Fitting a nanobody to a DUF3775 domain-containing protein

This site on a DUF3775 domain-containing protein mixes aromatic side chains, acidic and basic groups, and a glycine-containing loop. A binder has to cover the nonpolar surface while compensating every polar group it takes out of water. All structures and binding outcomes here come from computation, not measurement.

The target sequence is: MLAISSDKIAEVIILARELDRAENELDGFVNQLTGEEQIALVAVFWIGRGSFDASELAEAQQTAAREATTPTASYLKGSPHLADHLESGMEALGLNPTDAEEDLL

The starting nanobody is: EVQLQESGGGLVQAGGSLRLSCAASGSIFSGNAVGWYRQAPGKQREVVAVISSRGSTKYVDSVKGRFTISRDNAKNTVYLQMNSLKPEDTAVYYCNVRPLSFSKPDEWGKGTLVTVSS

Folding the sequences together gives this model.
């Protein structure tokens, strides 16, 4: 069960693609997420970059909870290709990132 | 402290095979995904294959059916078996480890050159 909605993942994607001018908005958005939502967001990112398969979502979330040694917003901002990996992770989990992003624009 | 060392590159005729190895000093591969990337002259570095910590694999379409990524965690080594090589496979091949720690950066090897002649 994924604790974060597709709409919230899509919001992070949109902000990440505009990071030069939306860094504070990305920080604020991620920091307002619950701990479970932040863990789920990292798991989606890790699935998208190939660190876990989509069938391993529960393990990815358990690992993210264990390894969360810095703020999630700081980790994600420092991660290359964040937006692309989040989109790929959503697709691997059977979510439609394009539809979620269009609903927000 | 952690070093990744690629080997197995070289000059090969089109249609030939090469096996690349990526060895690590330590257990960095255990629990982490490992990727092979390549960069041809004048091109951006591109992903070729990724293997997850549990052995799930993904490949770029242009190498599916020809290349196989595998891992031997006991030997701290990841392999790329490249069959049916084409001149367009000519590139410097790099291995990469993506740690799950929020505070550790990706680790990259120095690369090994593969040249495929026609």
């Amino acid at each position: 069960m994924l604790a974060i909605s597709s709409d919230k993942i899509a919001e992070v994607i949109i902000l990440a693609r505009e990071l030069d001018r939306a860094e504070n908005e990305l920080d604020g958005f991620v920091n307002q997420l619950t701990g479970e939502e932040q863990i789920a967001l990292v798991a989606v990112f890790w699935i998208g970059r190939g660190s876990f398969d989509a069938s391993e979502l529960a393990e990815a979330q358990q690992t993210a909870a264990r390894e969360a040694t810095t703020p999630t917003a700081s980790y994600l901002k420092g991660s290359p290709h964040l937006a692309d990996h989040l989109e790929s992770g959503m697709e691997a989990l059977g979510l439609n990132p394009t539809d979620a992003e269009e609903d927000l624009l | 402290e952690v070093q990744l060392q690629e080997s197995g590159g070289g000059l090969v005729q089109a249609g030939g095979s090469l096996r690349l190895s990526c060895a690590a000093s330590g257990s960095i591969f255990s629990g982490n995904a490992v990727g092979w990337y390549r960069q041809a002259p004048g091109k951006q570095r591109e992903v070729v294959a990724v293997i997850s910590s549990r052995g799930s694999t993904k490949y770029v379409d242009s190498v599916k059916g020809r290349f196989t990524i595998s891992r031997d965690n006991a030997k701290n080594t990841v392999y790329l078996q490249m069959n049916s090589l084409k001149p367009e496979d000519t590139a410097v091949y790099y291995c990469n480890v993506r740690p799950l720690s929020f505070s550790k950066p990706d680790e990259w090897g120095k690369g090994t050159l593969v040249t495929v002649s026609s």

Numbering runs sequentially along each chain, with no antibody scheme. Mutations are always in the binder, and each mutant is built on and compared with the baseline, the best design so far.

L100D changes a CDR3 leucine that rests against target W46, F52 and T63. It is predicted to be tolerated, without gain, so leucine stays. Aspartate keeps the aromatic contacts, loses T63 and pairs with target R49, perhaps trading burial evenly for charge attraction.

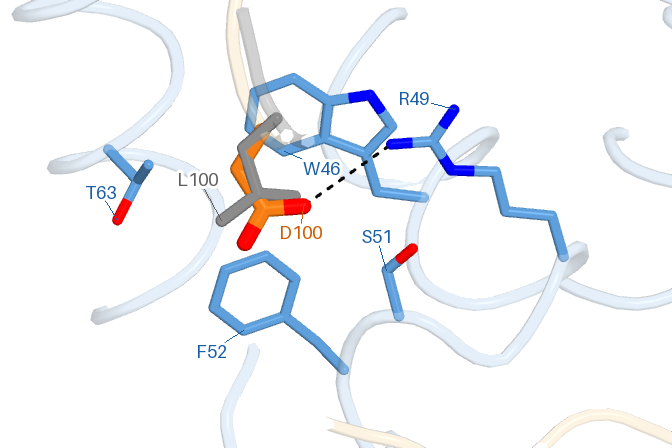
L100D beside target W46, R49, F52 and T63, with the old side chain gray, the new one orange and target residues blue. Each close-up shows one of several predicted models, with close polar atoms joined by dashes; some don't hold up in repeat predictions, and the text doesn't count them.

R98Y/L100F replaces that leucine along with a CDR3 arginine that lies against target R49 and hydrogen-bonds to its backbone. The mutant ranks worse. It has no reliable pose, so neither ring can be singled out.

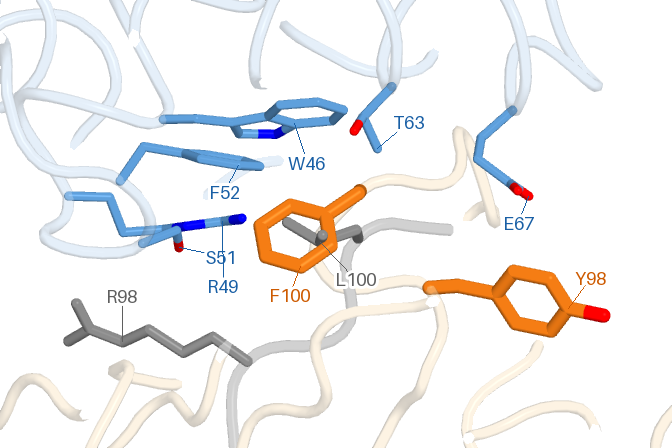
R98Y/L100F near target W46, R49, F52 and T63.

S56T adds a methyl group to a CDR2 serine that grazes target D53. The ranking is essentially unchanged. Threonine is just as peripheral and is not kept.

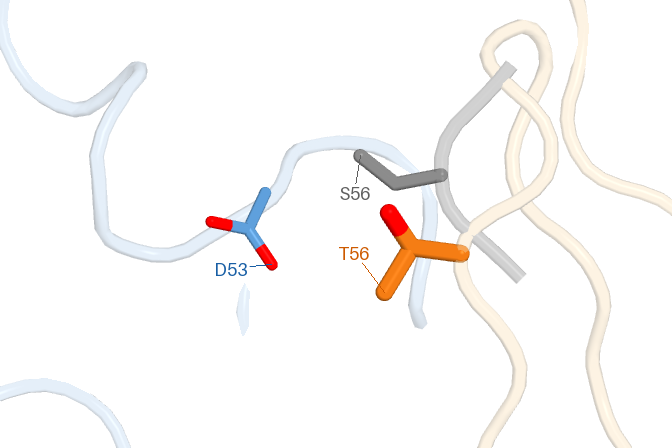
S56T beside target D53.

R98W/P99Q alters two CDR3 residues that hydrogen-bond to target R49, the proline through its backbone. Predicted affinity falls. Added bulk or lost loop stiffness could be responsible, but the pose is too uncertain to tell.

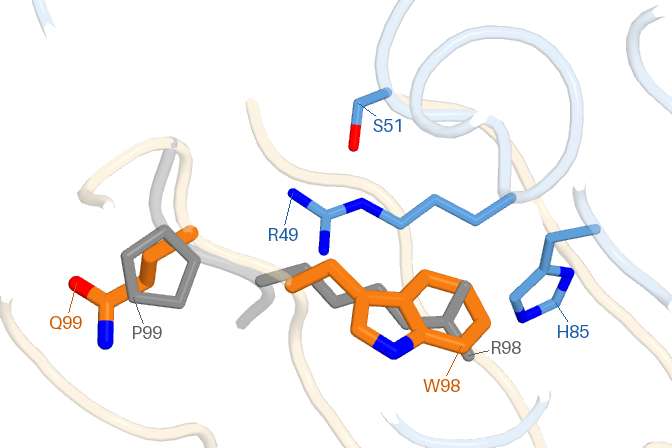
R98W/P99Q with target R49, S51 and H85.

R98G removes the side chain lying against target R49. This mutant ranks far better and becomes the baseline. Glycine bonds to R49 through its own backbone, and framework Y37 now reaches target H81 and H85. Binder A33 shifts from target S51 to G50, while binder V50 loses G50 and R54 loses target E59. Removing a bulky cation from beside another arginine probably lets the nanobody settle differently.

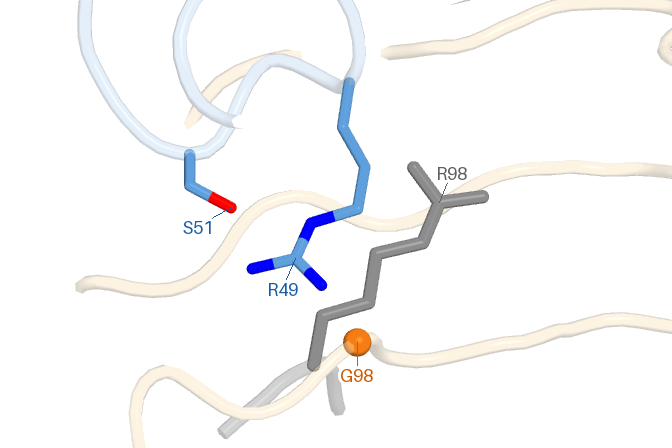
R98G beside target R49 and S51.

S103N lengthens a CDR3 serine at the fringe of target T69 and T70. Predicted affinity holds about level, and serine stays. Asparagine gains a hydrogen bond to T69, which may only replace one to water.

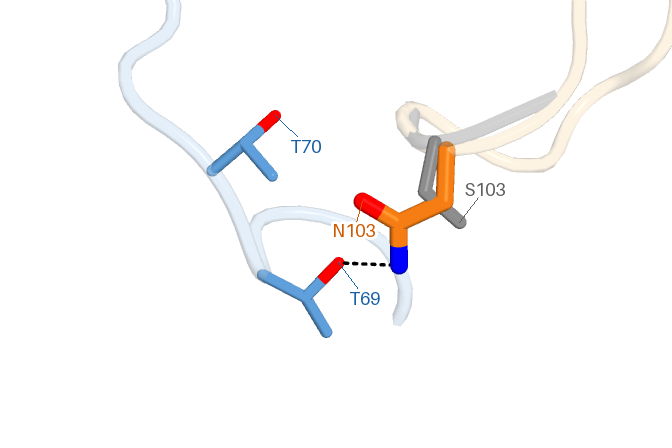
S103N with target T69 and T70.

R54K replaces a CDR2 arginine that forms salt bridges with target D53 and E56. The swap is predicted to be tolerated, leaving the baseline as it is. Lysine holds only E56, suggesting that the D53 pairing is dispensable.

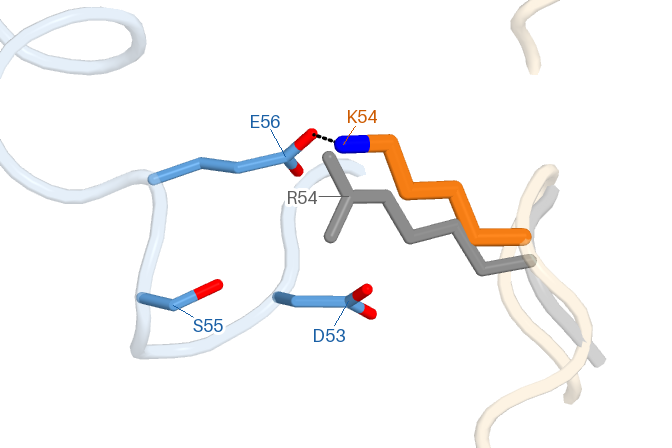
R54K near target D53, S55 and E56.

S52L/G98N changes a CDR2 serine that touches target G50 and hydrogen-bonds to D53, plus the glycine bonded to target R49. It ranks far worse. No dependable pose emerges; crowding of the target loop by either larger side chain is plausible.

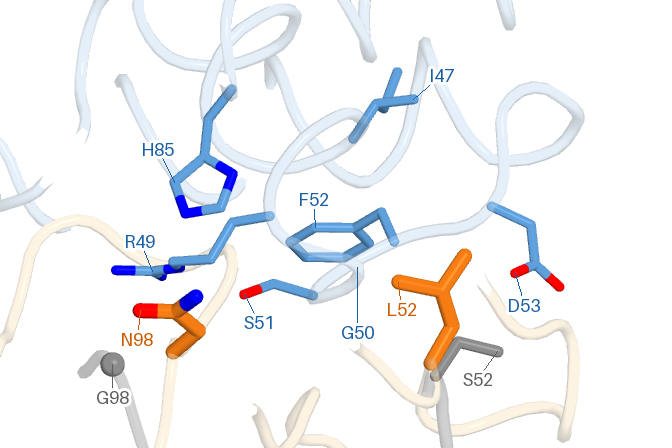
S52L/G98N laid onto the earlier design's pose, with target R49, G50, S51 and D53.

R54K/K58I again replaces the arginine paired with target D53 and E56, together with a CDR2 lysine paired with target E91. Predicted affinity rises, and both mutations enter the baseline. K54 now bridges target E56 and E59, and I58 lies on target G50. Binder A33 and F102 also pick up target S51 and T70, respectively. Since R54K alone was neutral, K58I probably makes the difference, alone or with it, perhaps by covering the exposed backbone at G50.

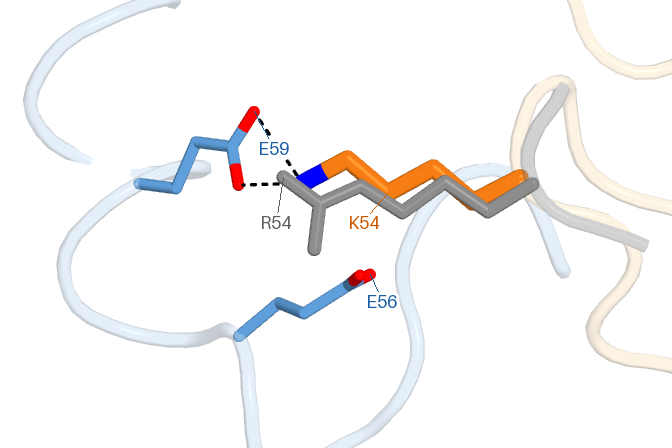
R54K with target E56 and E59, the old binder laid onto the new pose.

P99Y replaces the CDR3 proline whose backbone bonds to target R49 and Y75. The mutation is predicted to be advantageous and is carried forward. Y99 keeps only the R49 bond, while binder D106 gains a salt bridge to R49 and binder S52 meets target S51. The contacts of G98 with target R49 and F102 with target T70 recede. The ring has no evident partner, so the benefit may come from freeing the loop to rearrange.

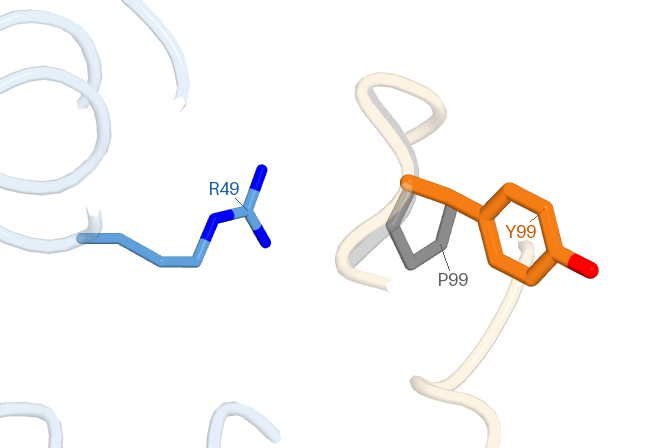
P99Y beside target R49.

G98I puts a branched side chain where glycine now only skims target R49 and S51. The mutant ranks worse. Isoleucine contacts R49, but binder Y37 leaves target H85, and framework R45 switches to a backbone bond with target H81. The local gain seems to cost the framework its fit.

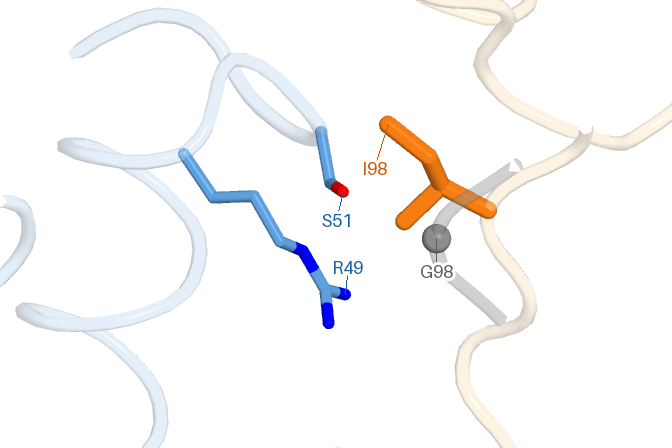
G98I with target R49 and S51.

A33P changes the CDR1 alanine resting on target S51. Predicted affinity falls. The S51 contact survives, and binder V50 and G98 gain contacts with target R49, so the contacts do not explain the result.

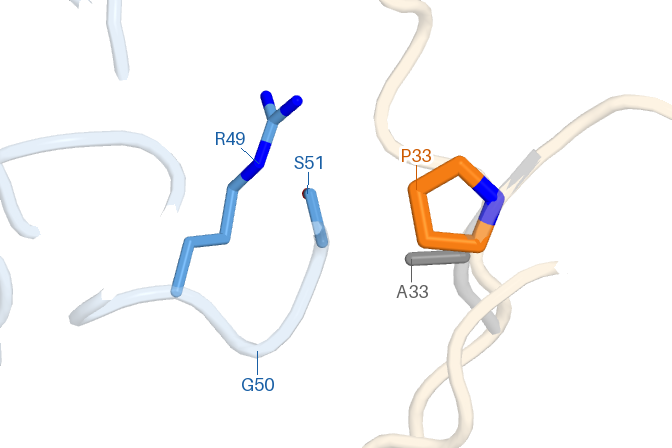
A33P near target R49, G50 and S51.

G98Y places a ring at the glycine bordering target R49 and S51. This is predicted to be severely damaging. Tyrosine leans on R49, while binder Y37 loses its packing against target H85 and R45 lets go of target H81, as though the ring props the interface open.

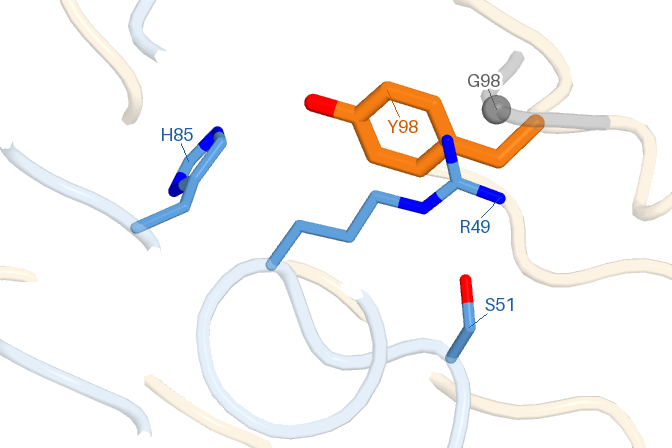
G98Y with target R49, S51 and H85.

G98R restores the original arginine at that same lightly touching position. It ranks far worse. The old contacts with target R49 return, with the same framework losses as for tyrosine. Aliphatic, aromatic and charged replacements all trail glycine, which points to size as the main problem.

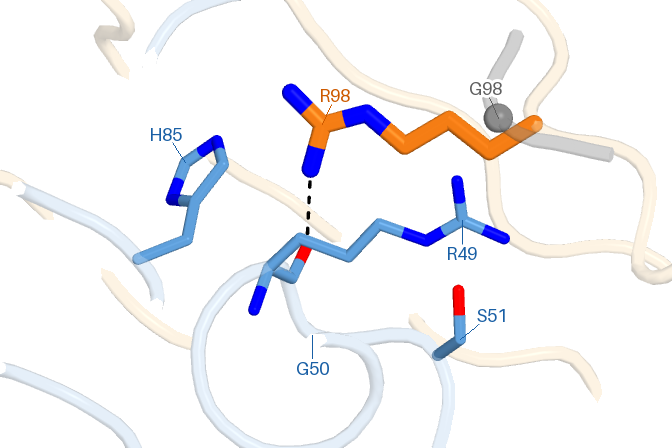
G98R with target R49, G50, S51 and H85.

S52T/Y99P changes the serine against target S51 and the tyrosine whose backbone bonds to target R49. Predicted affinity falls sharply. T52 touches target G50 and bonds to D53, and P99 keeps the backbone bond. Despite some new packing elsewhere, binder K54, I58 and D106 lose their interactions with target E59, G50 and R49, respectively. Undoing P99Y probably contributes, but threonine's share is unresolved.

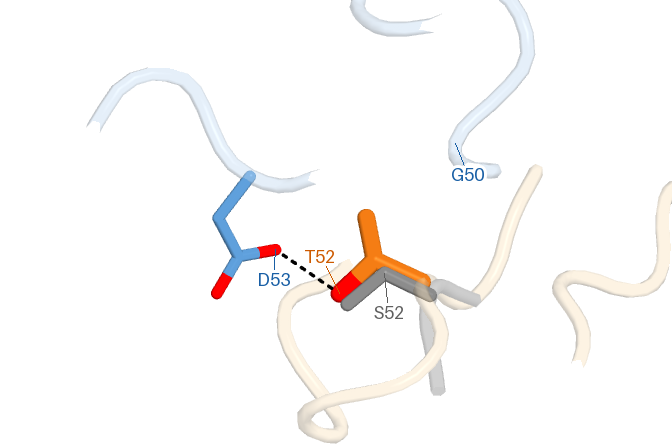
S52T with target G50 and D53, the old binder laid onto the new pose.

A33T/V50D alters two small nonpolar residues, in CDR1 and CDR2, that sit on target S51 and G50. The pair is predicted to be very damaging. Both contacts persist and T33 adds a hydrogen bond to S51, but binder S52 leaves S51 and R45 loses its bond to target H81. Burying an unpaired carboxylate is a likely cost, though the threonine may also matter.

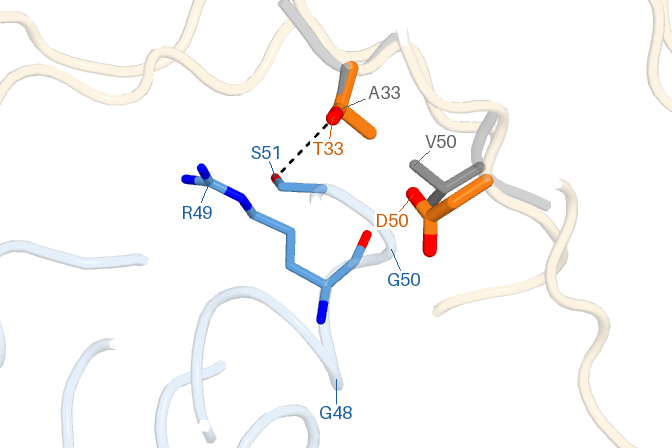
A33T/V50D against target G48, R49, G50 and S51.

I58Y/F102K replaces the isoleucine on target G50 and a CDR3 phenylalanine nestled among target V42, W46, E67, A68 and Y75. The mutant ranks far worse. Y58 leaves G50 and merely brushes target S88. K102 hydrogen-bonds to target E67, T70 and T72 but gives up W46 and A68, and binder L100 loses target W46 and T63. The new polar bonds apparently cannot repay the lost nonpolar packing, although the two mutations cannot be separated.

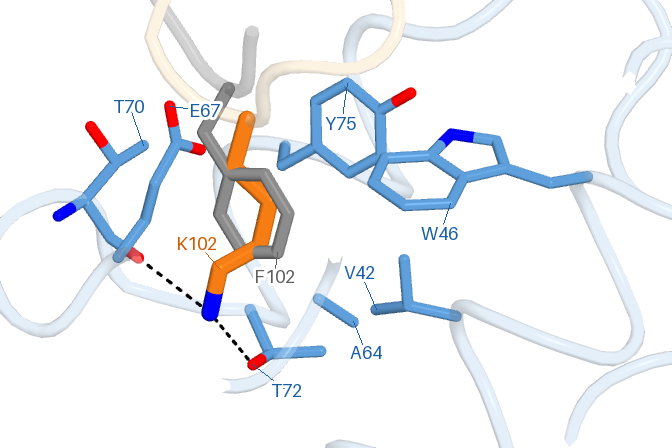
F102K among target V42, W46, E67, T70, T72 and Y75.

S56Y enlarges the CDR2 serine at the edge of target D53. The ranking hardly moves, and serine stays. Tyrosine lies against target D53 and E56, acidic residues that probably offer a ring little reward.

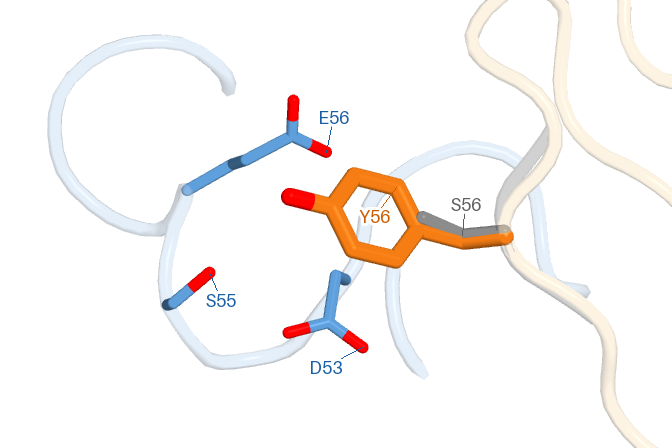
S56Y near target D53, S55 and E56.

The best design overall carries R54K/K58I/R98G/P99Y. It ranks far better than the start, and its interface is modelled with confidence.

Its sequence is: EVQLQESGGGLVQAGGSLRLSCAASGSIFSGNAVGWYRQAPGKQREVVAVISSKGSTIYVDSVKGRFTISRDNAKNTVYLQMNSLKPEDTAVYYCNVGYLSFSKPDEWGKGTLVTVSS

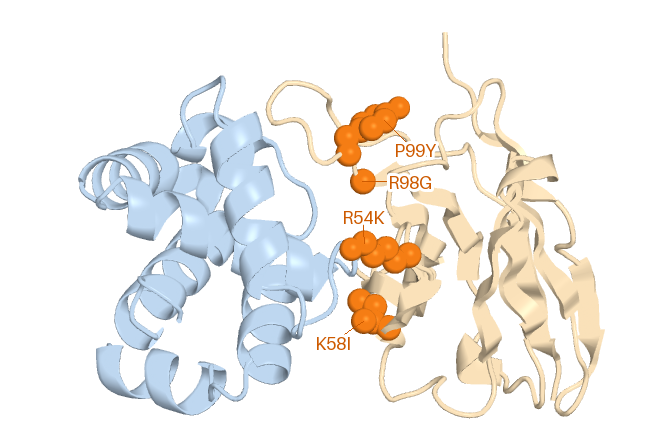
The final complex, with the target pale blue, the binder pale orange and side chains that differ from the start as orange spheres.

The predictions favor a binder that fits closely around target R49, G50 and S51. The clearest preference is glycine at binder position 98, which appears to let framework Y37 and R45 engage target H81 and H85. Binder A33, V50, S52 and I58 cover the target loop with small or aliphatic side chains. Tyrosine is favored over proline at 99, with its backbone and binder D106 holding target R49, while D106 and framework W108 rest on target P80.

Around target W46, the best model uses hydrophobic binder L100 and F102, although position 100 tolerates aspartate in the starting design. A cation at binder position 54 complements target E56 and E59, and the changes tried at 56 and 103 bring no gain. The predictions argue against bulk at 98 and proline at 33 and, less certainly because these come from double mutants, against charge at 50 or 102 and larger side chains at 52 or 58.